The target is a HEPN domain-containing protein from Bacteroidota, and the binder is a nanobody; residues are numbered sequentially along each chain shown.

Target: MTILEHIHWWKEDALRSWETAVFNKDGKQYVFSLFAFHLTIEKLLKAIWIKDNNAEYPPRTHDLTILYNQTDLDLPNGWYDYLGTINEWNIEGRYPDYKLKIYKRASAEYLGEHFIKLTALKDLLISKIDS

Starting nanobody: QVQLVESGGGLVQAGGSLRLSCAASGSISKFDAMGWYRQAPGKQRELVAAISGSGTISYADSVKGRFTLSRDNAKNTVYLQMNSLKPEDTAVYYCNVFSDYEYWGQGTQVTVSS

The predicted pose of the binder on its target:
Amino acid sequence: MTILEHIHWWKEDALRSWETAVFNKDGKQYVFSLFAFHLTIEKLLKAIWIKDNNAEYPPRTHDLTILYNQTDLDLPNGWYDYLGTINEWNIEGRYPDYKLKIYKRASAEYLGEHFIKLTALKDLLISKIDS
Amino acid sequence: QVQLVESGGGLVQAGGSLRLSCAASGSISKFDAMGWYRQAPGKQRELVAAISGSGTISYADSVKGRFTLSRDNAKNTVYLQMNSLKPEDTAVYYCNVFSDYEYWGQGTQVTVSS
């Protein structure tokens, strides 16, 4: 695959994760929705990483701040801090007490509040990919 | 900084309509999310409807088919058309903008009488 084909693949895979996140939110599966929202932002940042570094293989990390810091993005501080919040939603490999914390936090209200912010961030990152 | 000016609230009979308006001034980008939340007495604030800069709209299930959100990017203004109003729609409605920070309007009262 070319660099451009890699960028496109990561962008399209992010959009599939977005659809999964919305489906789970609407189905009241809030923990899985948050996990899929994290995957969405991760994949968008990987697409931007490939574009900014002109390289095929982004780092194998799930940490959004690590990915962001290796891009040419210059997000306002509030958006950068928000990446840290989204990082908390990746429960893969976490101990049960951490997962329980996320289960207690993940509610219809929590998802409703974050969905507006996530939509704005997704659209912003897509605009950087497509520019 | 962002300033929000809300208008259009009031008292209406059940089955009636109202149109809320929120004009944002200051540093607004085309990617900023705008929308409406509401809070009834003794209840938590809830999302009503939100729109992204690209025009993607999300509605709370309780208002789908009755409320319509639209955005005028040239004026940085969102409109909430509320039709078929019910007493349970009675709340303070807050305009919300998410940009470099999260901004809230002062709130406008909507009261739906039976």

Nothing here was measured in a lab: the structures are computed, and each change is judged by how confident a structure prediction model is in the resulting interface.

Trial 1 makes a single change to the starting design, A50L, and comes out behind in the prediction. Position 50 is in CDR2, where the binder's Ala50 lies against Ile116 of the target. Leucine is just as nonpolar as alanine but considerably larger. The model offers no trustworthy placement for the variant, so its new contacts can't be read. A likely reason is crowding: a small side chain fits against Ile116, and a bigger one may not. The starting design remains the running best.

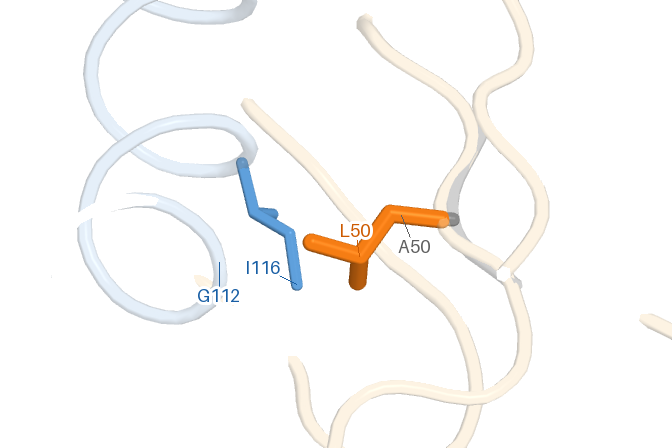
The A50L change, with the old side chain in gray, the new one in orange, and target residues Gly112 and Ile116 in blue. The close-ups each come from a single predicted structure, whose polar contacts are dashed; the description keeps to bonds found in a majority of the models.

Trial 2 combines S52L/S99L/D100Y, one change in CDR2 and two in CDR3, and it too comes out behind in the prediction. In the running best, Ser52 hydrogen-bonds to the target's Asp123, while Ser99 sits at the edge of Trp79 and Asp100 makes only slight contact with Pro76 and Gly78. The model can't settle on how the triple variant docks. All three changes swap a small or charged polar side chain for a bulkier, less polar one, and leucine at 52 can't hydrogen-bond to Asp123. That probably hurts, though the trial can't say which change matters most. The running best is unchanged.

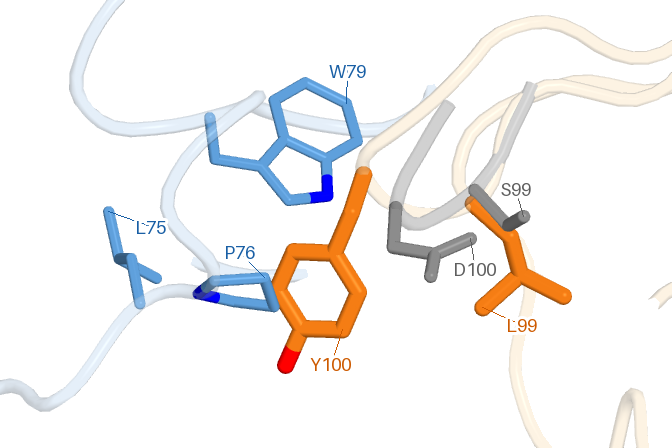
The S99L and D100Y changes, shown near target residues Leu75, Pro76 and Trp79.

Trial 3 tests F31M/S54T/N96I, one change in each CDR. The prediction puts it behind. Before the change, Phe31 packs against Leu124 and Ser127 of the target, Ser54 hydrogen-bonds to Asp123, and Asn96 only grazes Ile116. Methionine is nonpolar but has no ring, threonine keeps serine's hydroxyl and adds a methyl group, and isoleucine replaces a polar side chain with a greasy one. With no reliable pose for the variant, the contacts don't show which of these is at fault. The starting design stays in place.

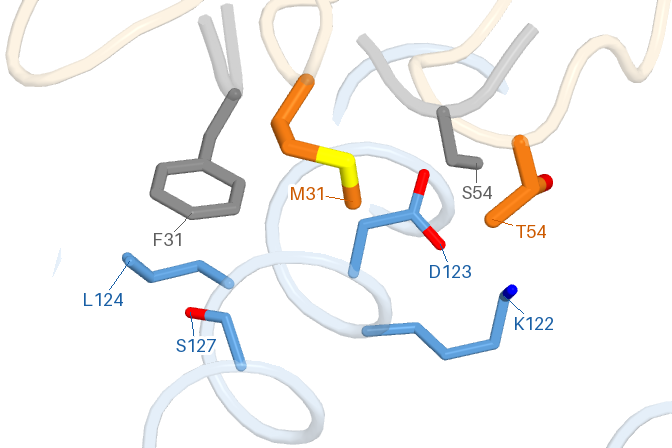
The F31M and S54T changes, with target residues Lys122, Asp123, Leu124 and Ser127.

Trial 4 brings together S52T/F98W/Y101Q, and it comes out ahead in the prediction. In CDR3, Phe98 already packs on the target's Trp79 and Lys117; Trp98 keeps both and adds Gly78. In CDR2, Thr52 packs on Thr119 and Ala120, in place of the hydrogen bond Ser52 made to Asp123. Position 101 has no steady target contact before or after. Nearby, Ser54 now packs on Asp123, and the backbones of the binder's Asp100 and the target's Gly78 pair up. The larger aromatic surface of tryptophan plausibly helps, but the three changes arrive together and can't be ranked. All three carry forward in the new running best.

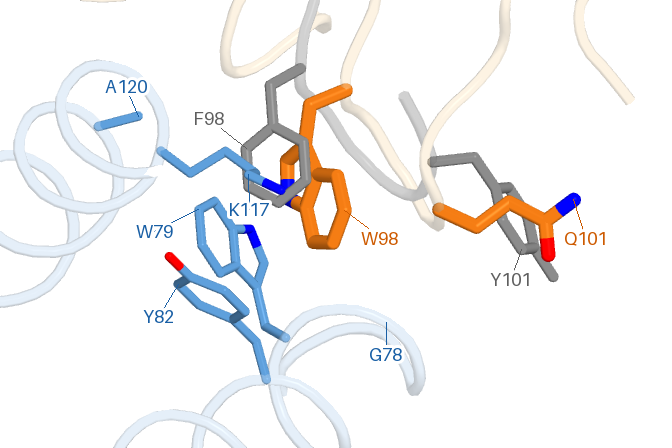
The F98W and Y101Q changes, with target residues Gly78, Trp79, Tyr82, Lys117 and Ala120.

Trial 5 applies A33N/A50L/E102D to that design and comes out far behind in the prediction. Ala33, in CDR1, lightly touches Ile116, and Ala50 packs on the same target residue. Glu102, in CDR3, forms a salt bridge with Lys117. Aspartate keeps the negative charge but is one carbon shorter, while asparagine and leucine both add bulk near Ile116. The model gives no dependable pose. Since A50L also fell behind by itself, crowding around Ile116 is a fair suspicion, but the shares of the other two changes stay unknown. The running best holds.

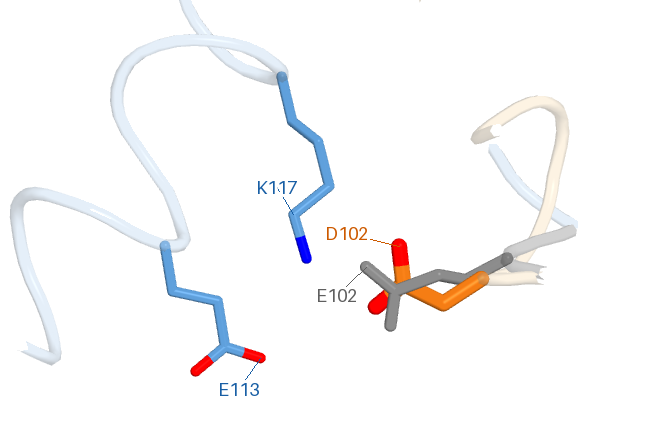
The E102D change, shown near target residues Glu113 and Lys117.

Trial 6 is A33L/T56S/W98L, and the prediction places it far behind. Trp98 packs on Gly78, Trp79 and Lys117, Thr56 in CDR2 packs on Thr119, and Ala33 lightly touches Ile116. The variant's docking is too uncertain to compare contact by contact. Leucine at 98 is nonpolar but much smaller than tryptophan and has no aromatic ring, so a weaker match to the target's Trp79 is a reasonable inference. The changes at 33 and 56 may contribute as well. Nothing is carried forward.

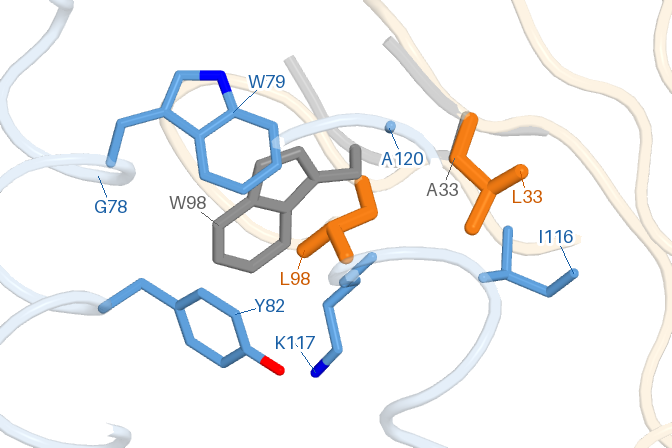
The A33L and W98L changes, with target residues Gly78, Trp79, Tyr82, Ile116, Lys117 and Ala120.

Trial 7 pairs K30R in CDR1 with S54L in CDR2, and it comes out far ahead in the prediction. Position 30 has no steady target contact either way. At 54, serine's hydrogen bond to Asp123 disappears, but leucine still packs on Asp123 and now reaches Leu124 too. Elsewhere, the framework residue Tyr37 packs on Gly112 and its side chain hydrogen-bonds to that residue's backbone, while Arg45 forms a salt bridge with Glu113. The backbone pairing between Asp100 and Gly78 is lost. A nonpolar side chain meeting Leu124 is the likeliest gain, though K30R comes with it and can't be ruled out. Both changes join the running best.

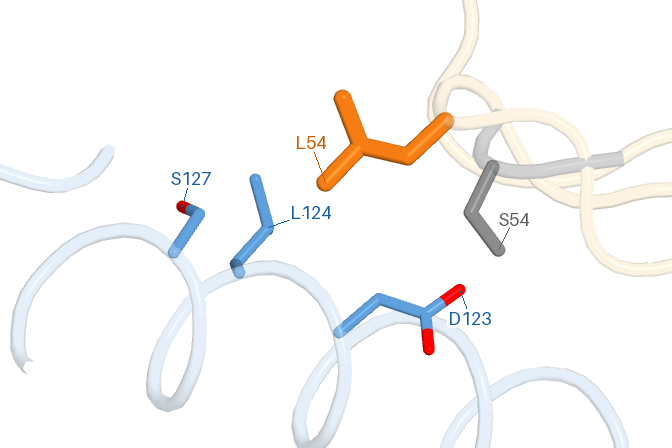
The S54L change, with target residues Asp123, Leu124 and Ser127.

Trial 8 tries A33H/S58T/E102V, which comes out far behind in the prediction. In the running best, Ala33 packs on Ile116, Ser58 in CDR2 brushes Phe115 and Ile116, and Glu102 keeps its salt bridge with Lys117. The variant has no pose worth reading. Valine carries no charge, so it can't pair with Lys117, and that loss probably counts against it. Histidine is also much larger than the alanine it replaces beside Ile116, and the trial doesn't separate the two effects. The running best is kept.

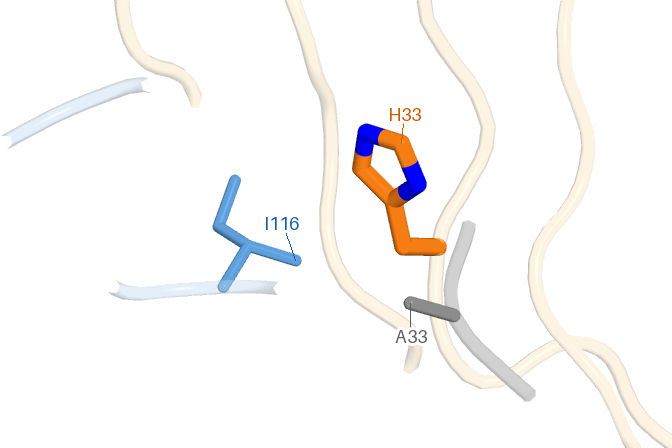
The A33H change, shown near target residue Ile116.

Trial 9 makes two CDR2 changes, L54S/T56S, and lands far behind in the prediction. This time the model does give a pose. Ser54 regains a hydrogen bond to Asp123 and packs on it, but no longer reaches Leu124. Thr56 had packed on Thr119 and hydrogen-bonded to Asp123; Ser56 makes only glancing contact with that area. Tyr37 also loses both its contacts with Gly112, and Ala33 no longer packs on Ile116. The likely cause is lost nonpolar surface, since each serine is smaller than the residue it replaces. The two changes can't be told apart, and neither is kept.

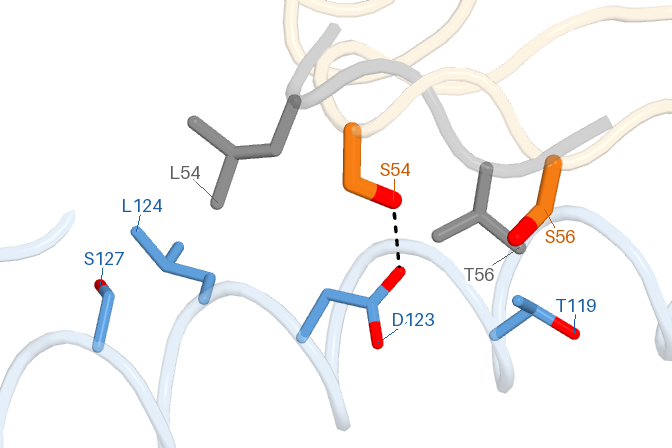
The L54S and T56S changes, with target residues Thr119, Asp123, Leu124 and Ser127.

Trial 10 changes L54N/W98H and comes out far behind in the prediction. Leu54 packs on Asp123 and Leu124, and Trp98 covers Gly78, Trp79 and Lys117. Asparagine is polar where leucine is greasy, and histidine has a smaller, more polar ring than tryptophan. No clear pose emerges for the pair. Both contact areas probably lose nonpolar surface, but how the damage divides between them is unknown. The running best stands.

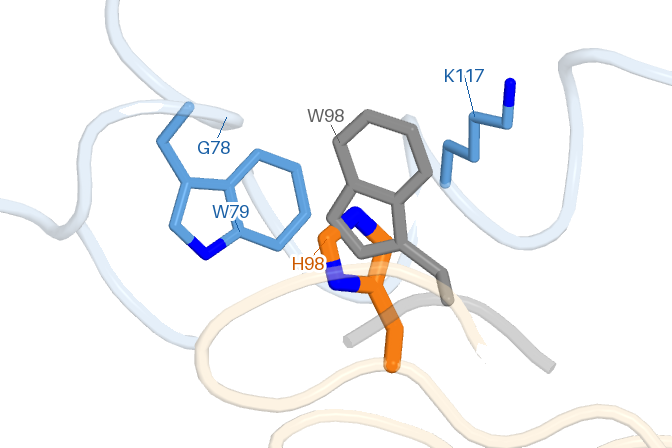
The W98H change, with target residues Gly78, Trp79 and Lys117.

Trial 11 is W98Y alone, and the prediction drops it far behind. Tyrosine still packs on Trp79 and Lys117 but loses Gly78. Two neighboring contacts go as well: the salt bridge from Arg45 to Glu113, and the hydrogen bond from Asp100's side chain to the backbone of Gly78. Tyrosine is aromatic too, so a ring by itself doesn't seem to be enough; the larger size of tryptophan is the probable difference. With no other change involved, this result belongs to position 98. Trp98 remains.

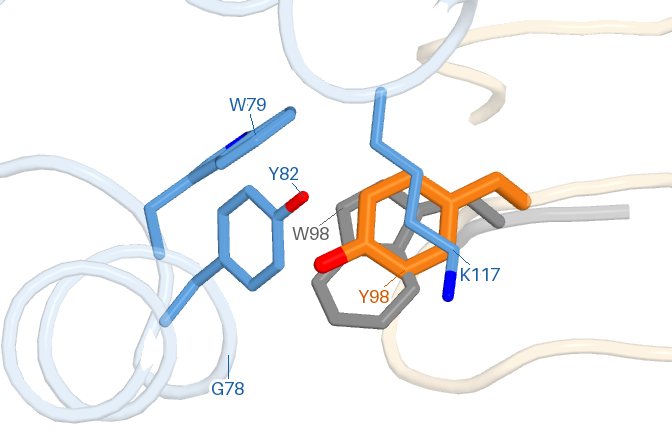
The W98Y change, with target residues Gly78, Trp79, Tyr82 and Lys117.

Trial 12 changes F31I in CDR1 and comes out ahead in the prediction. Neither Phe31 in the running best nor Ile31 has a steady target contact. Around it, Asp100 begins to pack on Pro76, while Ala33 stops packing on Ile116 and Arg45 loses its salt bridge with Glu113. That tally doesn't explain the gain, and any indirect effect on the loop would be guesswork. The change is the only one made, so the credit is its own even without a clear reason. Ile31 enters the running best.

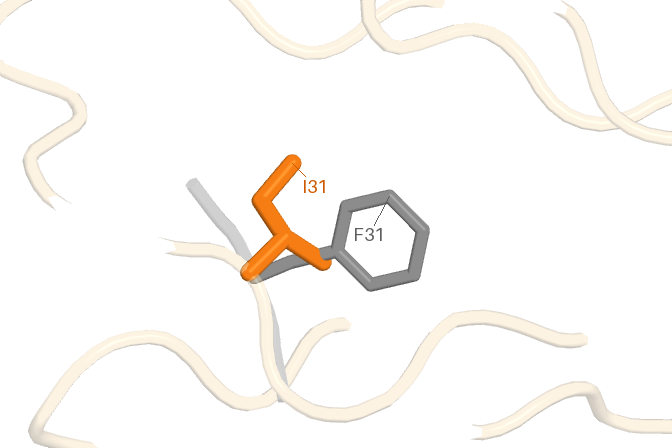
The F31I change, with no target residue close enough to be drawn.

Trial 13 combines D32F/W98H/D100N and comes out far behind in the prediction. Asp32, in CDR1, hydrogen-bonds to Trp79 and packs on it. Phe32 instead packs on Pro76, Trp79 and Leu124, gaining surface but giving up the hydrogen bond. His98 keeps only Lys117. Asp100 had packed on Pro76 and hydrogen-bonded through its side chain to the backbone of Asn77 and Gly78; Asn100 merely grazes Asn77. The added packing at 32 evidently doesn't make up for the rest, perhaps because so many polar contacts vanish at once. Which change costs most is unclear, and all three are dropped.

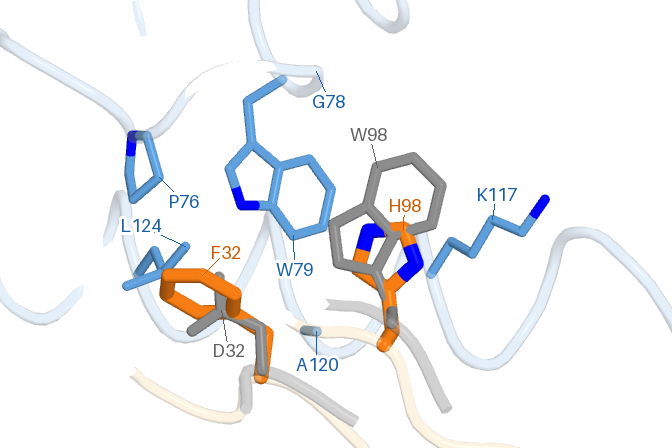
The D32F and W98H changes, with target residues Pro76, Gly78, Trp79, Lys117, Ala120 and Leu124.

Trial 14 makes the single change R30H, which comes out level with the running best in the prediction. Arg30 packs on Pro76, and His30 has no steady target contact. Asp100 also stops packing on Pro76, while Arg45 regains its salt bridge with Glu113. These losses and gains may roughly cancel, so position 30 looks tolerant of this swap. With no advantage to show, histidine isn't carried forward and Arg30 stays.

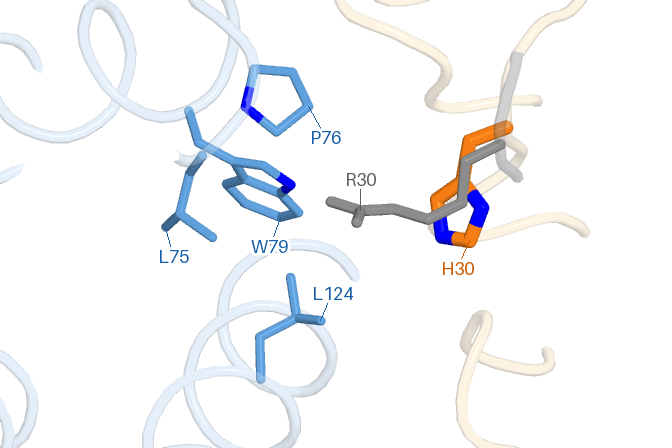
The R30H change, with target residues Leu75, Pro76, Trp79 and Leu124.

Trial 15 is D32G alone, and it comes out far behind in the prediction. Asp32's hydrogen bond to Trp79 and its packing there give way to slight contact with Trp79 and Ala120. Two backbone hydrogen bonds appear, from Ser99 to Trp79 and between Asp100 and Gly78. Against that, the backbone of Arg45 loses its hydrogen bond to Glu109, Leu54 no longer packs on Leu124, and Asp100 leaves Pro76. Glycine has no side chain to hydrogen-bond with Trp79, which is the simplest explanation. Asp32 is retained.

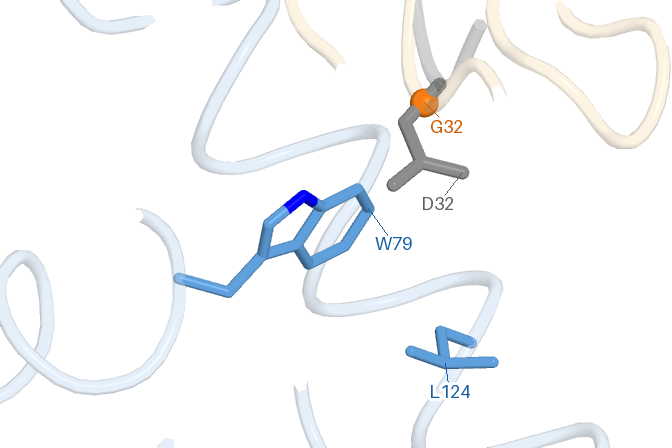
The D32G change, with target residues Trp79 and Leu124.

Trial 16 joins R30Y/L54P/E102Q and comes out far behind in the prediction. Arg30 packs on Pro76, Leu54 on Asp123 and Leu124, and Glu102 forms its salt bridge with Lys117. Glutamine is close to glutamate in size but uncharged, so the salt bridge can't form. Proline is smaller than leucine and much more rigid. The variant's pose is too uncertain to assign blame, though losing the charge opposite Lys117 is a plausible part of it. The running best is unchanged.

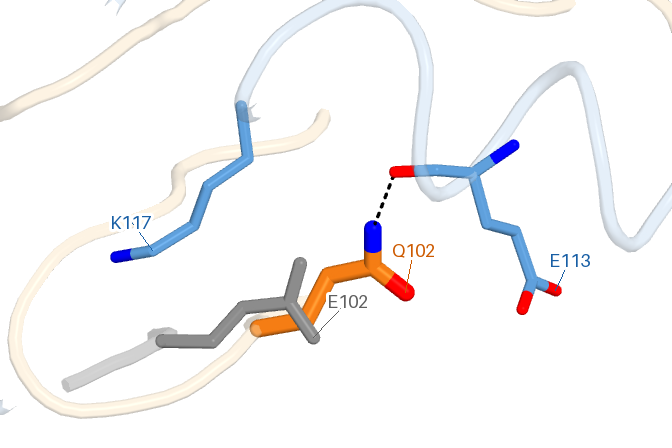
The E102Q change, with target residues Glu113 and Lys117.

The overall best is therefore the design that emerged from trial 12. It carries K30R/F31I/S52T/S54L/F98W/Y101Q and comes out far ahead of the starting nanobody in the prediction.

Final nanobody: QVQLVESGGGLVQAGGSLRLSCAASGSISRIDAMGWYRQAPGKQRELVAAITGLGTISYADSVKGRFTLSRDNAKNTVYLQMNSLKPEDTAVYYCNVWSDQEYWGQGTQVTVSS

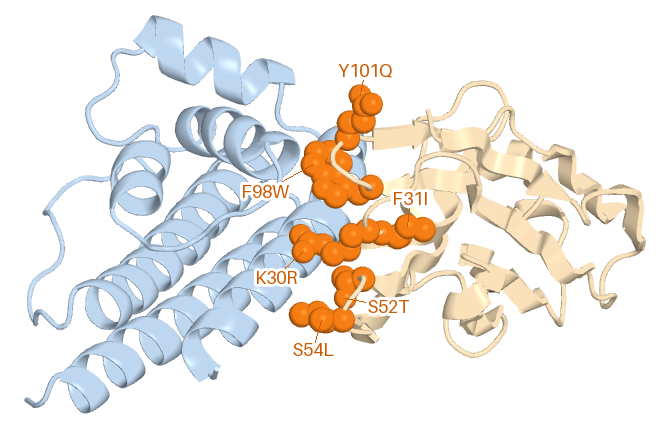
The whole final complex, with the target in pale blue, the binder in pale orange, and the side chains that differ from the start as orange spheres.

What the predictions favor against this target is a mix of nonpolar packing and a few well-placed charges. The firmest lesson is at position 98, which wants tryptophan over Gly78, Trp79 and Lys117: tyrosine alone falls far behind, and leucine and histidine do no better in combinations. Position 32 wants aspartate, which hydrogen-bonds to Trp79; glycine alone costs a great deal, and phenylalanine fails in company. Position 50 favors a small residue, alanine, against Ile116. Position 33 probably does too, although its larger replacements were only tried alongside other changes.

Other preferences are less certain because the changes came together. Leucine at 54 suits the patch formed by Asp123 and Leu124, and the designs that put serine, asparagine or proline there in its place all fall far behind. Threonine at 52 and 56 packs on Thr119 and hydrogen-bonds to Asp123 in the final model. Glutamate at 102 faces Lys117, and every design that shortens it or removes its charge drops sharply. Aspartate at 100 is worth keeping near Pro76, Asn77 and Gly78. Position 30 accepts arginine or histidine about equally, and isoleucine at 31 helps for reasons the contacts don't reveal.

The things to avoid, then, are extra bulk against Ile116, a smaller side chain in place of Trp98, and the loss of negative charge opposite Lys117. Whether the final nanobody really binds remains unknown.